# Designing a minibinder for a Bradyrhizobium nuclease

The target is a PD-(D/E)XK nuclease family protein from Bradyrhizobium.

Target sequence: ARAVLGYLARNADGWSEQEQAALVDQVLGLIADPRFAAVFAPGSRAEVSIVGRLERPGQPKALVSGQIDRLVVTPTDVLIVDFKTNHAPPRTAAEAPRGYVRQLALYRAVLARLYPQLPVRAALLWTETTEIMEISASALDAALA

Starting binder: MSSVRLLSENEVEIDGVVYEVDDDDEYYIAAVDDGDDALVFATARSLRPKGSSDRFVPRFFVR

In silico complex, binder last:
């Protein structure tokens, strides 16, 4: 719980103390929400750093460097969750910023090589509206094409 | 807590140690903490400590 709060506060660098306090309240509410129990369960991992250089057909290799906000690995799948603090977030996955989708797609491609026997899923968690938005495998695949 | 970051297209830092990768090789590396040990999951054909001819074979644990 503390690591999640610390991460979100660092990503809010430049915000006022009041804005940071509001973010902390939102995060505590998310942690307590039973809809997100798996995301914040003790077995999930925070702030997972990741790098890669990936083959893409007919294109130069893609470089990946980043940090996954939450990584959940179960016997049946891998779930990437990135928190986004955007004001007025999109209502549907089709409206999600293309850069966010591409970042998730790159993370997924790296993890698929590291966990070759598990499907890798990815989601954005919009903190303003407390909504989780899974991005489909087809959308993630298309973002890399 | 383990970490990995990209220093250049052919140099990766893992837990403060710089590793090299051959030009144009793929690599896939994530620093995953399993609660008891910090783990680095890696798949790379040419990953090695800078200045060494020994090939690095990172630990892989899936829990």
């Amino acid at each position: 719980a503390r690591a999640v709060l610390g991460y979100l506060a660092r990503n809010a660098d430049g915000w006022s103390e009041q804005e940071q306090a509001a973010l902390v309240d939102q995060v505590l509410g998310l942690i307590a929400d039973p809809r997100f129990a798996a995301v914040f369960a003790p077995g999930s991992r925070a702030e997972v750093s990741i790098v890669g250089r990936l083959e893409r057909p007919g294109q130069p290799k893609a470089l990946v460097s980043g940090q996954i906000d939450r990584l959940v690995v179960t016997p049946t799948d891998v779930l990437i969750v990135d928190f986004k603090t955007n004001h007025a977030p999109p209502r549907t996955a089709a409206e999600a910023p293309r850069g966010y989708v591409r970042q998730l797609a790159l993370y997924r491609a790296v993890l698929a090589r590291l966990y070759p026997q598990l499907p890798v899923r990815a989601a954005l968690l919009w903190t303003e509206t407390t909504e989780i938005m899974e991005i489909s495998a087809s959308a993630l695949d298309a973002a890399l094409a | 807590m383990s970490s990995v970051r990209l220093l250049s297209e052919n140099e990766v830092e893992i837990d403060g140690v710089v590793y090299e990768v051959d030009d144009d090789d793929e690599y896939y590396i994530a620093a995953v903490d399993d609660g008891d040990d910090a783990l680095v999951f890696a798949t790379a054909r040419s990953l090695r400590p800078k200045g060494s001819s020994d090939r690095f074979v990172p630990r892989f644990f899936v829990r």

Every structure and outcome here comes from a model's prediction, and none from an experiment.

## The central strand and its neighbors

Do the binder replacements V32F, F41L and T43E improve complementarity with the target? Yes, predicted binding improves. F32 keeps valine's contact with target R45 and also reaches V48. L41 lies against target L114 and Y115, as phenylalanine did, and E43 forms a salt bridge with target R113, which threonine only grazed. Either new contact could explain the gain. This candidate becomes the parent, the best design so far, on which further replacements are made and judged.

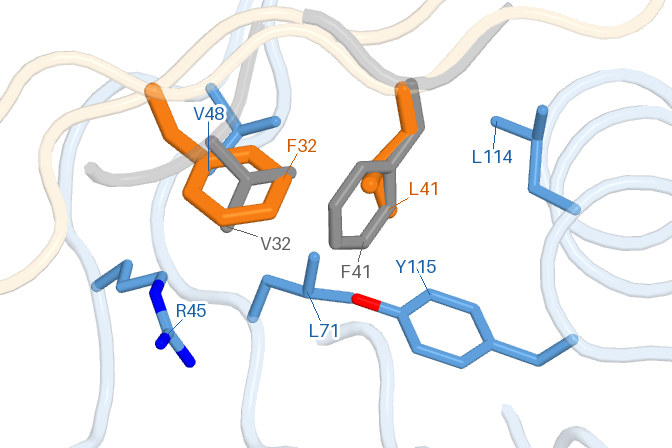
V32F and F41L near target R45, V48, L114 and Y115, with old side chains gray, new ones orange and target residues blue. Dashes in these pictures mark polar contacts in a single prediction; the discussion ignores those that don't recur across predictions.

With R5Q, Y27F and F61Y, is binding tightened or loosened? Seemingly neither, in the model, so the parent stays. F27 keeps tyrosine's contacts with target V51, G52 and R53, including the backbone hydrogen bond to R53, which suggests the hydroxyl is dispensable. Position 5 remains marginal, and position 61 has no lasting contact.

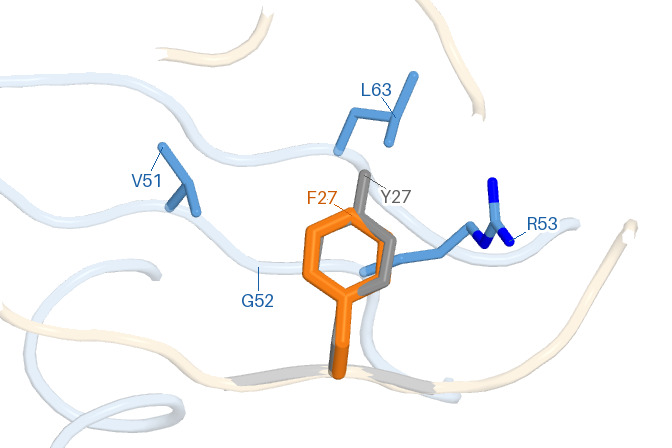
Y27F beside target V51, G52 and R53.

Do L6E, D25T and E26H render the binder less effective? Yes, it is predicted to be far less effective, and the parent is kept. H26 still touches target E55 but loses glutamate's salt bridge to R113. E6 only skims target S65, where leucine rested, while T25 preserves a backbone hydrogen bond to target R53. Nearby, binder N10 and D24 lose their bonds to target R53 and K61. These losses seem to outweigh any relief from removing a negative charge beside target E55.

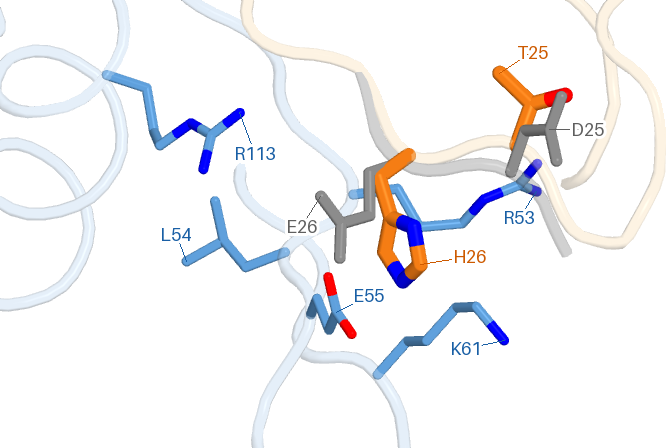
E26H and D25T near target R53, E55, K61 and R113.

With R5F, E9Y and Y27M, does the binder become less sticky? No, it is modelled as about equally sticky, and the parent stands. M27 reproduces tyrosine's contacts, so a ring appears unnecessary there. Y9 adds contact with target R53, and F5 stays peripheral. Binder L6 gains contacts while N10 and D24 lose theirs, perhaps an even trade.

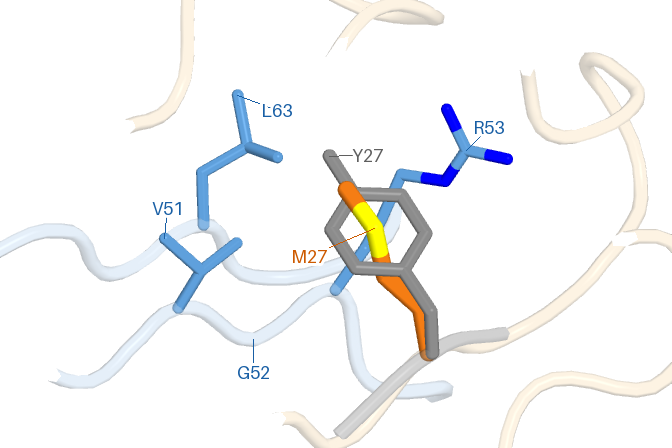
Y27M beside target V51, G52 and R53.

## The helix face and the strand pairing

Are Y28F, D34V and A42V harmful or helpful to the complex? Helpful, by prediction, and this candidate becomes the parent. F28 gives up a hydrogen bond to target R113 but stays nestled among L54, V110, R113 and L114. V34 still touches target R45 without aspartate's salt bridge, and V42 only brushes target L114. Binder E26 gains contact with target R53 and L54, and binder L6 with target L63. A closer nonpolar fit may repay the lost polar bonds, though no single replacement can be credited.

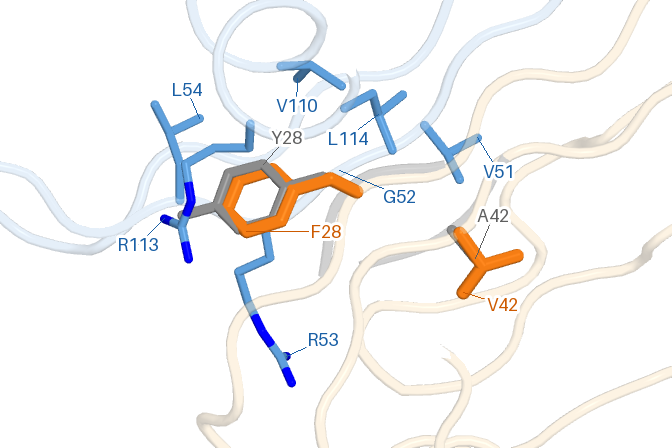
Y28F and A42V near target L54, V110, R113 and L114.

How would you describe the impact of V4A, D23P and A31P on binding? Most likely strongly negative: the model finds no convincing complex, and the parent remains. Binder A31 pairs backbone to backbone with target S49, and proline lacks the amide hydrogen used in such pairing. Alanine also offers less than V4 to target S49, I50 and V51. Either could be costly, whereas D23 had little contact to lose.

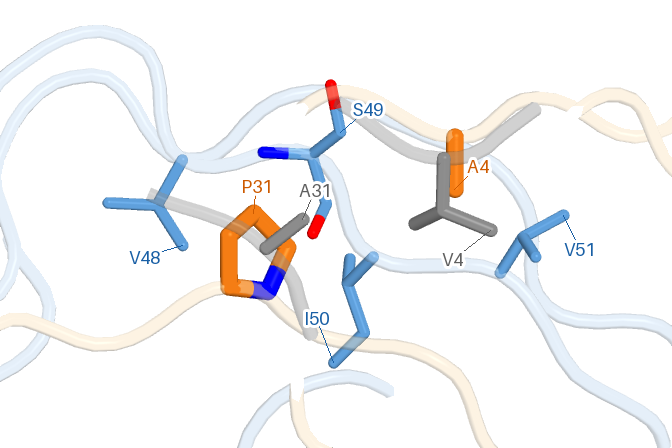
A31P and V4A beside target V48, S49, I50 and V51.

Do Y27F, D33E and L47M improve the fit? No, predicted binding worsens, so they are dropped. F27 again keeps its contacts, position 33 stays at the fringe of target R45, and position 47 has no stable partner. Elsewhere, binder M1 leaves target E47, and V4 loses its hydrogen bond to target S49 and its contact with I50. The replaced residues' own contacts do not explain this.

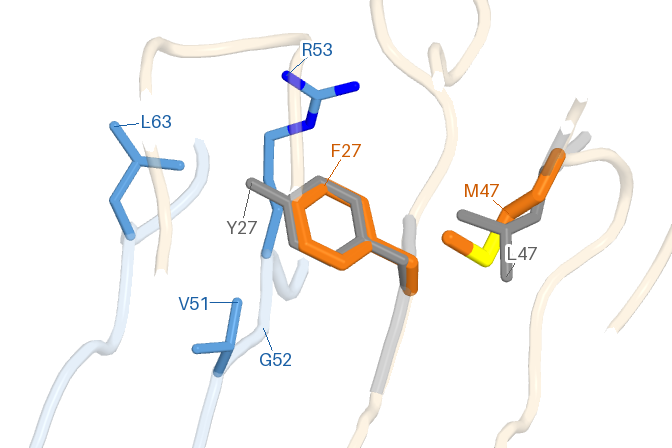
Y27F and L47M, with target V51, G52 and R53.

Do D23Q, Y27W and I29M tighten or loosen binding? They loosen it greatly, by the look of the prediction, which gives no reliable docking. In the parent, which is kept, binder Y27 and I29 both touch target V51 and pair with the target's backbone. Tryptophan may be too bulky, and methionine lacks the branching near the backbone that suits isoleucine to a strand.

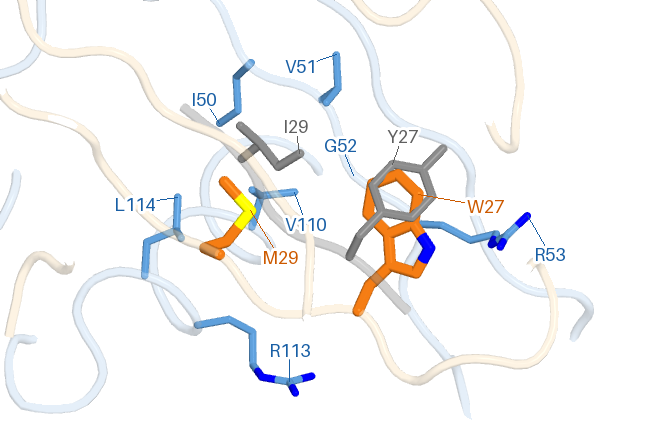
Y27W and I29M laid onto the parent's position, near target V51, G52 and R53.

Is the binder less effective with E9H, F28Y and L41F? Yes, far less in the model, which cannot place it with confidence, and the parent holds. Binder E9 met target R53 and L63, while F28 and L41 shared target L114. The result is hard to assign: Y28 and F41 both appear in the starting design, and position 9 has already accepted tyrosine.

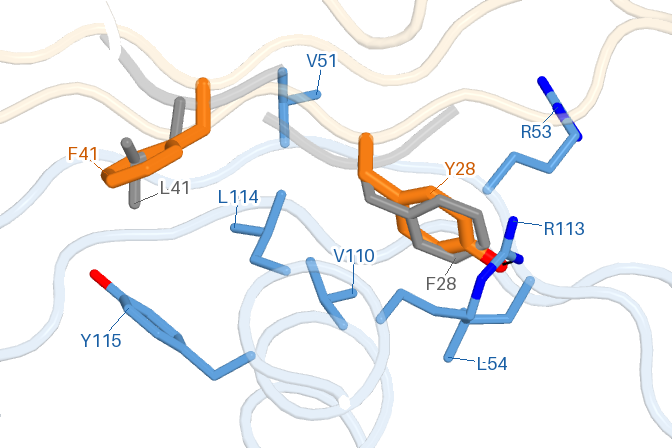
F28Y and L41F near target V110, R113, L114 and Y115.

## The loops and the strands they join

Do M1Y, N10Y and E43M make the binder less sticky? Yes, it is expected to be much less sticky, with no dependable bound arrangement, so the parent stays. Binder M1 touched target E47, and N10 hydrogen-bonded to target R53, a bond the larger tyrosine may not reproduce. E43 only grazes target R113 in this parent, but its negative charge may still help there.

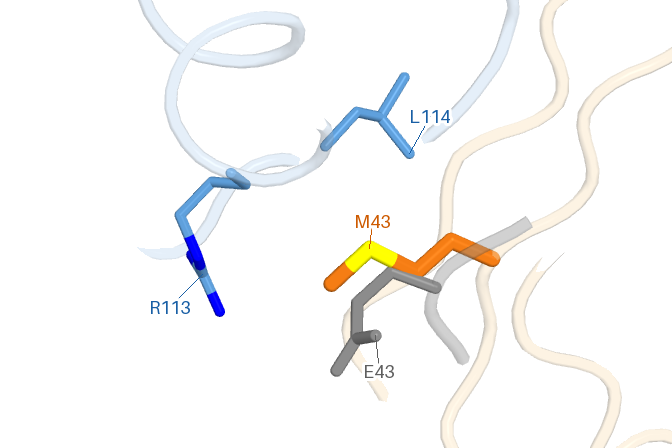
E43M beside target R113 and L114.

Would V4A, D23P and I29F harm or help the complex? They are predicted to harm it severely, leaving no credible docking, and are discarded. Binder V4 and I29 both rest against target V51, so shrinking one and enlarging the other may spoil the fit. V4A and D23P also appeared together in an earlier setback, so I29F cannot be singled out.

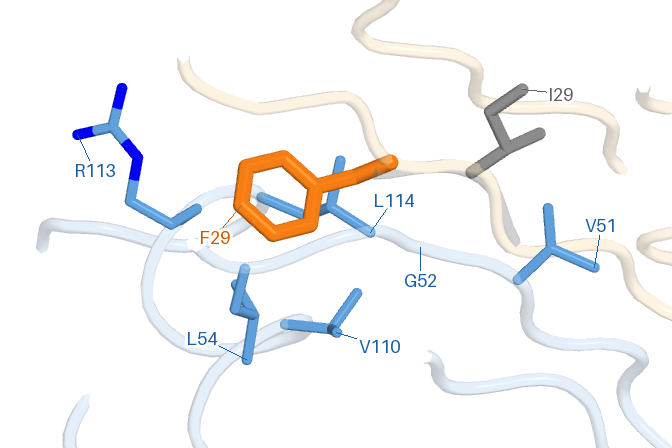
I29F near target V51, G52 and L114.

What impact do E26F, Y27V and D33W have on binding? A very negative one, most likely, as no trustworthy complex is modelled and the parent is retained. Phenylalanine cannot replace the salt bridge from binder E26 to target R113, or its hydrogen bond to the backbone of E55. Valine may also be too short to span target V51, G52 and R53. D33 was peripheral.

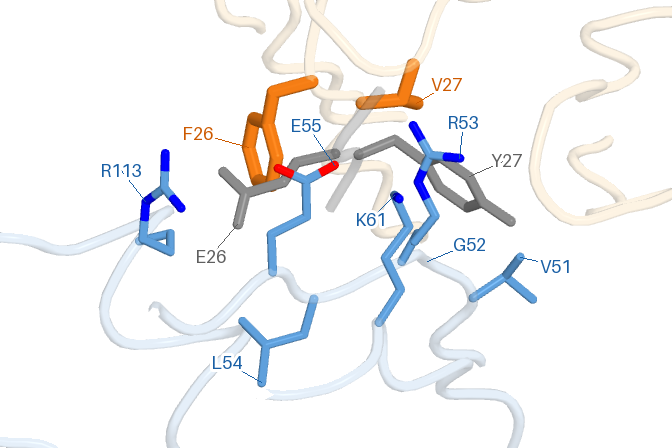
E26F and Y27V near target V51, R53, E55 and R113.

Do S2G, E26A and F28H improve complementarity? No, computed binding worsens sharply, with no settled placement, and the parent stands. Alanine removes the charge facing target R113, while histidine brings a smaller, polar ring to the largely nonpolar patch of target L54, V110 and L114. Both are plausible causes, more so than losing S2's faint contact with target S49.

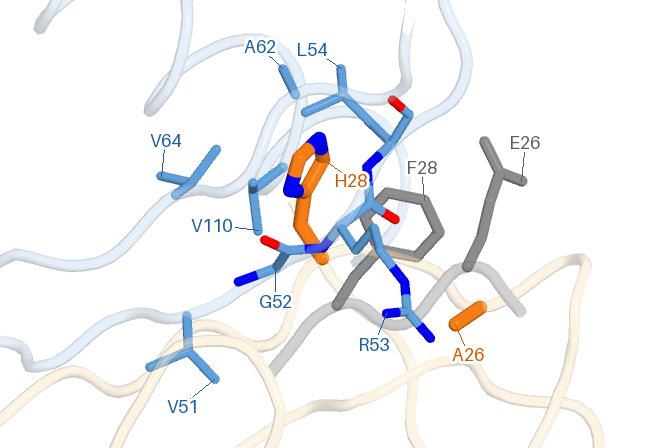
F28H and E26A laid onto the parent's position, near target R53, L54 and V110.

With S2M, E9F and I29L, is binding tightened or loosened? Loosened considerably, the model suggests, so the parent is kept. L29 retains the backbone bond and side-chain contact with target V51, F9 adds contact with target R53, and M2 stays marginal. Binder M1 and V34 slip away from target E47 and R45. Leucine's different branching may shift the strand, but the contacts hardly explain so large a drop.

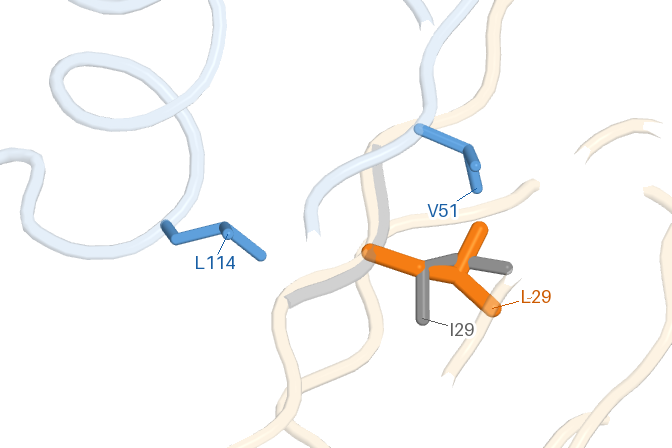
I29L beside target V51 and L114.

## Around target R113 and L114

Do S3Y, L41Y and E43Y make the binder less effective? Yes, much less by prediction, and none is carried forward. Y41 still lies against target L114 and Y115, while Y3 and Y43 scarcely engage the target. Binder M1 loses target E47, and E26 loses target R53, though other contacts appear. Removing the negative charge near target R113 may matter, but the contacts give no clear cause.

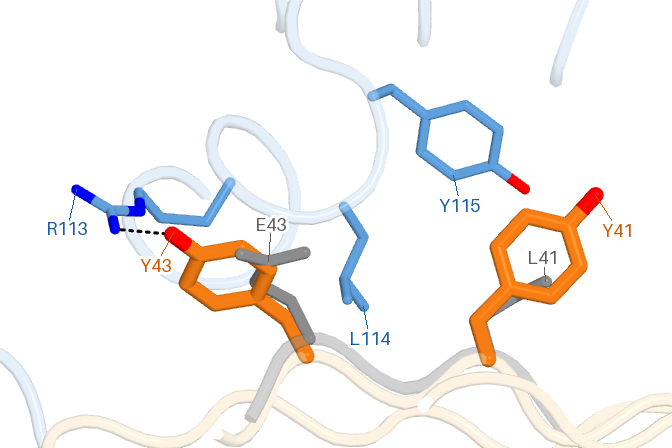
L41Y and E43Y beside target R113, L114 and Y115.

Does stickiness fall with F28Y, V34A and V42L? Yes, predicted stickiness falls, and the parent remains. Y28 regains its hydrogen bond to target R113, but binder E26 loses the contacts with target R53 and L54 that arrived alongside F28. A34 largely withdraws from target R45, and L42 only brushes target L114. An extra hydrogen bond apparently need not compensate for poorer packing.

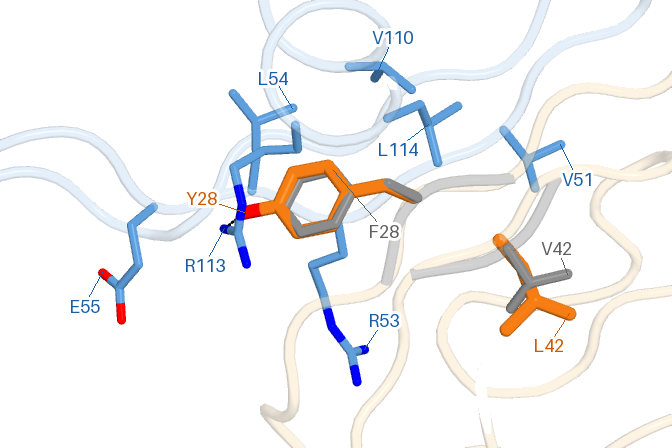
F28Y and V42L near target L54, V110, R113 and L114.

Are I29S, F32L and F60M harmful or helpful? Very harmful in the prediction, which yields no convincing complex, so the parent stays. Serine removes most of the nonpolar surface that binder I29 presents to target V51, and leucine may not bridge target R45 and V48 as F32 does. F60 has no persistent target contact.

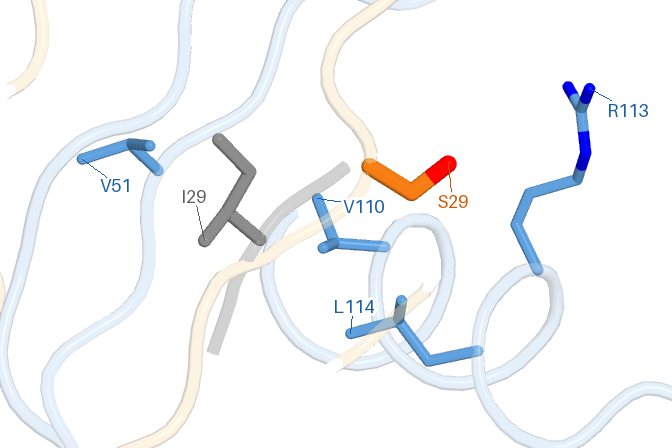
I29S laid onto the parent's position, near target V51, V110 and L114.

How would you describe the effect of E26Y, F28Q and A31M on binding? Most likely deeply negative, with no reliable docking modelled, and the parent is retained. Tyrosine removes the charge paired with target R113, and glutamine puts a polar group against target L54, V110 and L114. Methionine might also crowd the pairing with target S49.

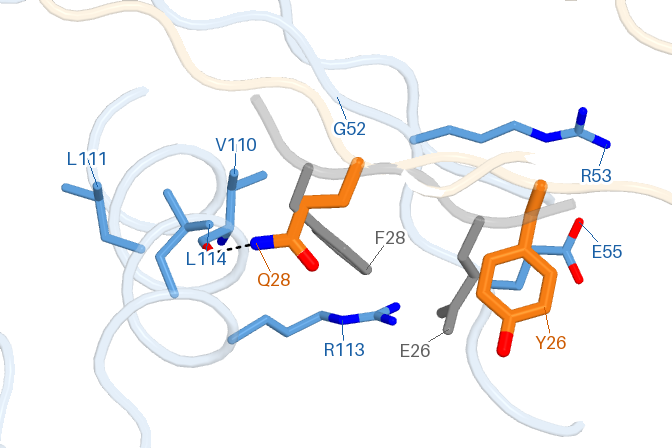
F28Q and E26Y near target R53, E55, V110, R113 and L114.

## What this target wants from a binder

The best design carries V32F, F41L and T43E together with Y28F, D34V and A42V. It is predicted to bind better than the starting design, through a confidently modelled interface.

Final binder: MSSVRLLSENEVEIDGVVYEVDDDDEYFIAAFDVGDDALVLVEARSLRPKGSSDRFVPRFFVR

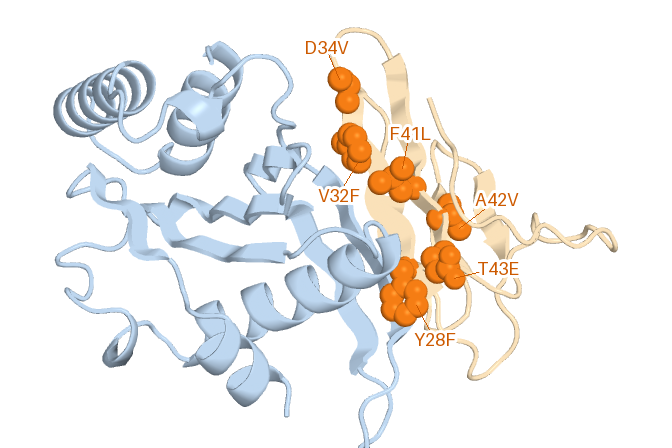
The final complex, with the target pale blue, the binder pale orange and side chains that differ from the start as orange spheres.

The predictions favor a binder strand whose positions 27, 29 and 31 pair with the backbone of target R53, V51 and S49. Position 27 accepts tyrosine, phenylalanine or methionine. Isoleucine at 29, alanine at 31 and valine at 4 are best kept, since every candidate that replaces one fares much worse.

Toward the target's helix, the predictions favor phenylalanine at 28 against L54, V110 and L114, leucine at 41 against L114 and Y115, and glutamate at 26, and perhaps 43, near R113. Near target R45, nonpolar F32 and V34 do well.

They argue against proline in the paired strand, histidine or glutamine at 28, tryptophan or valine at 27, and losing the charge at 26. Because the replacements always come in groups, each of these preferences remains an inference.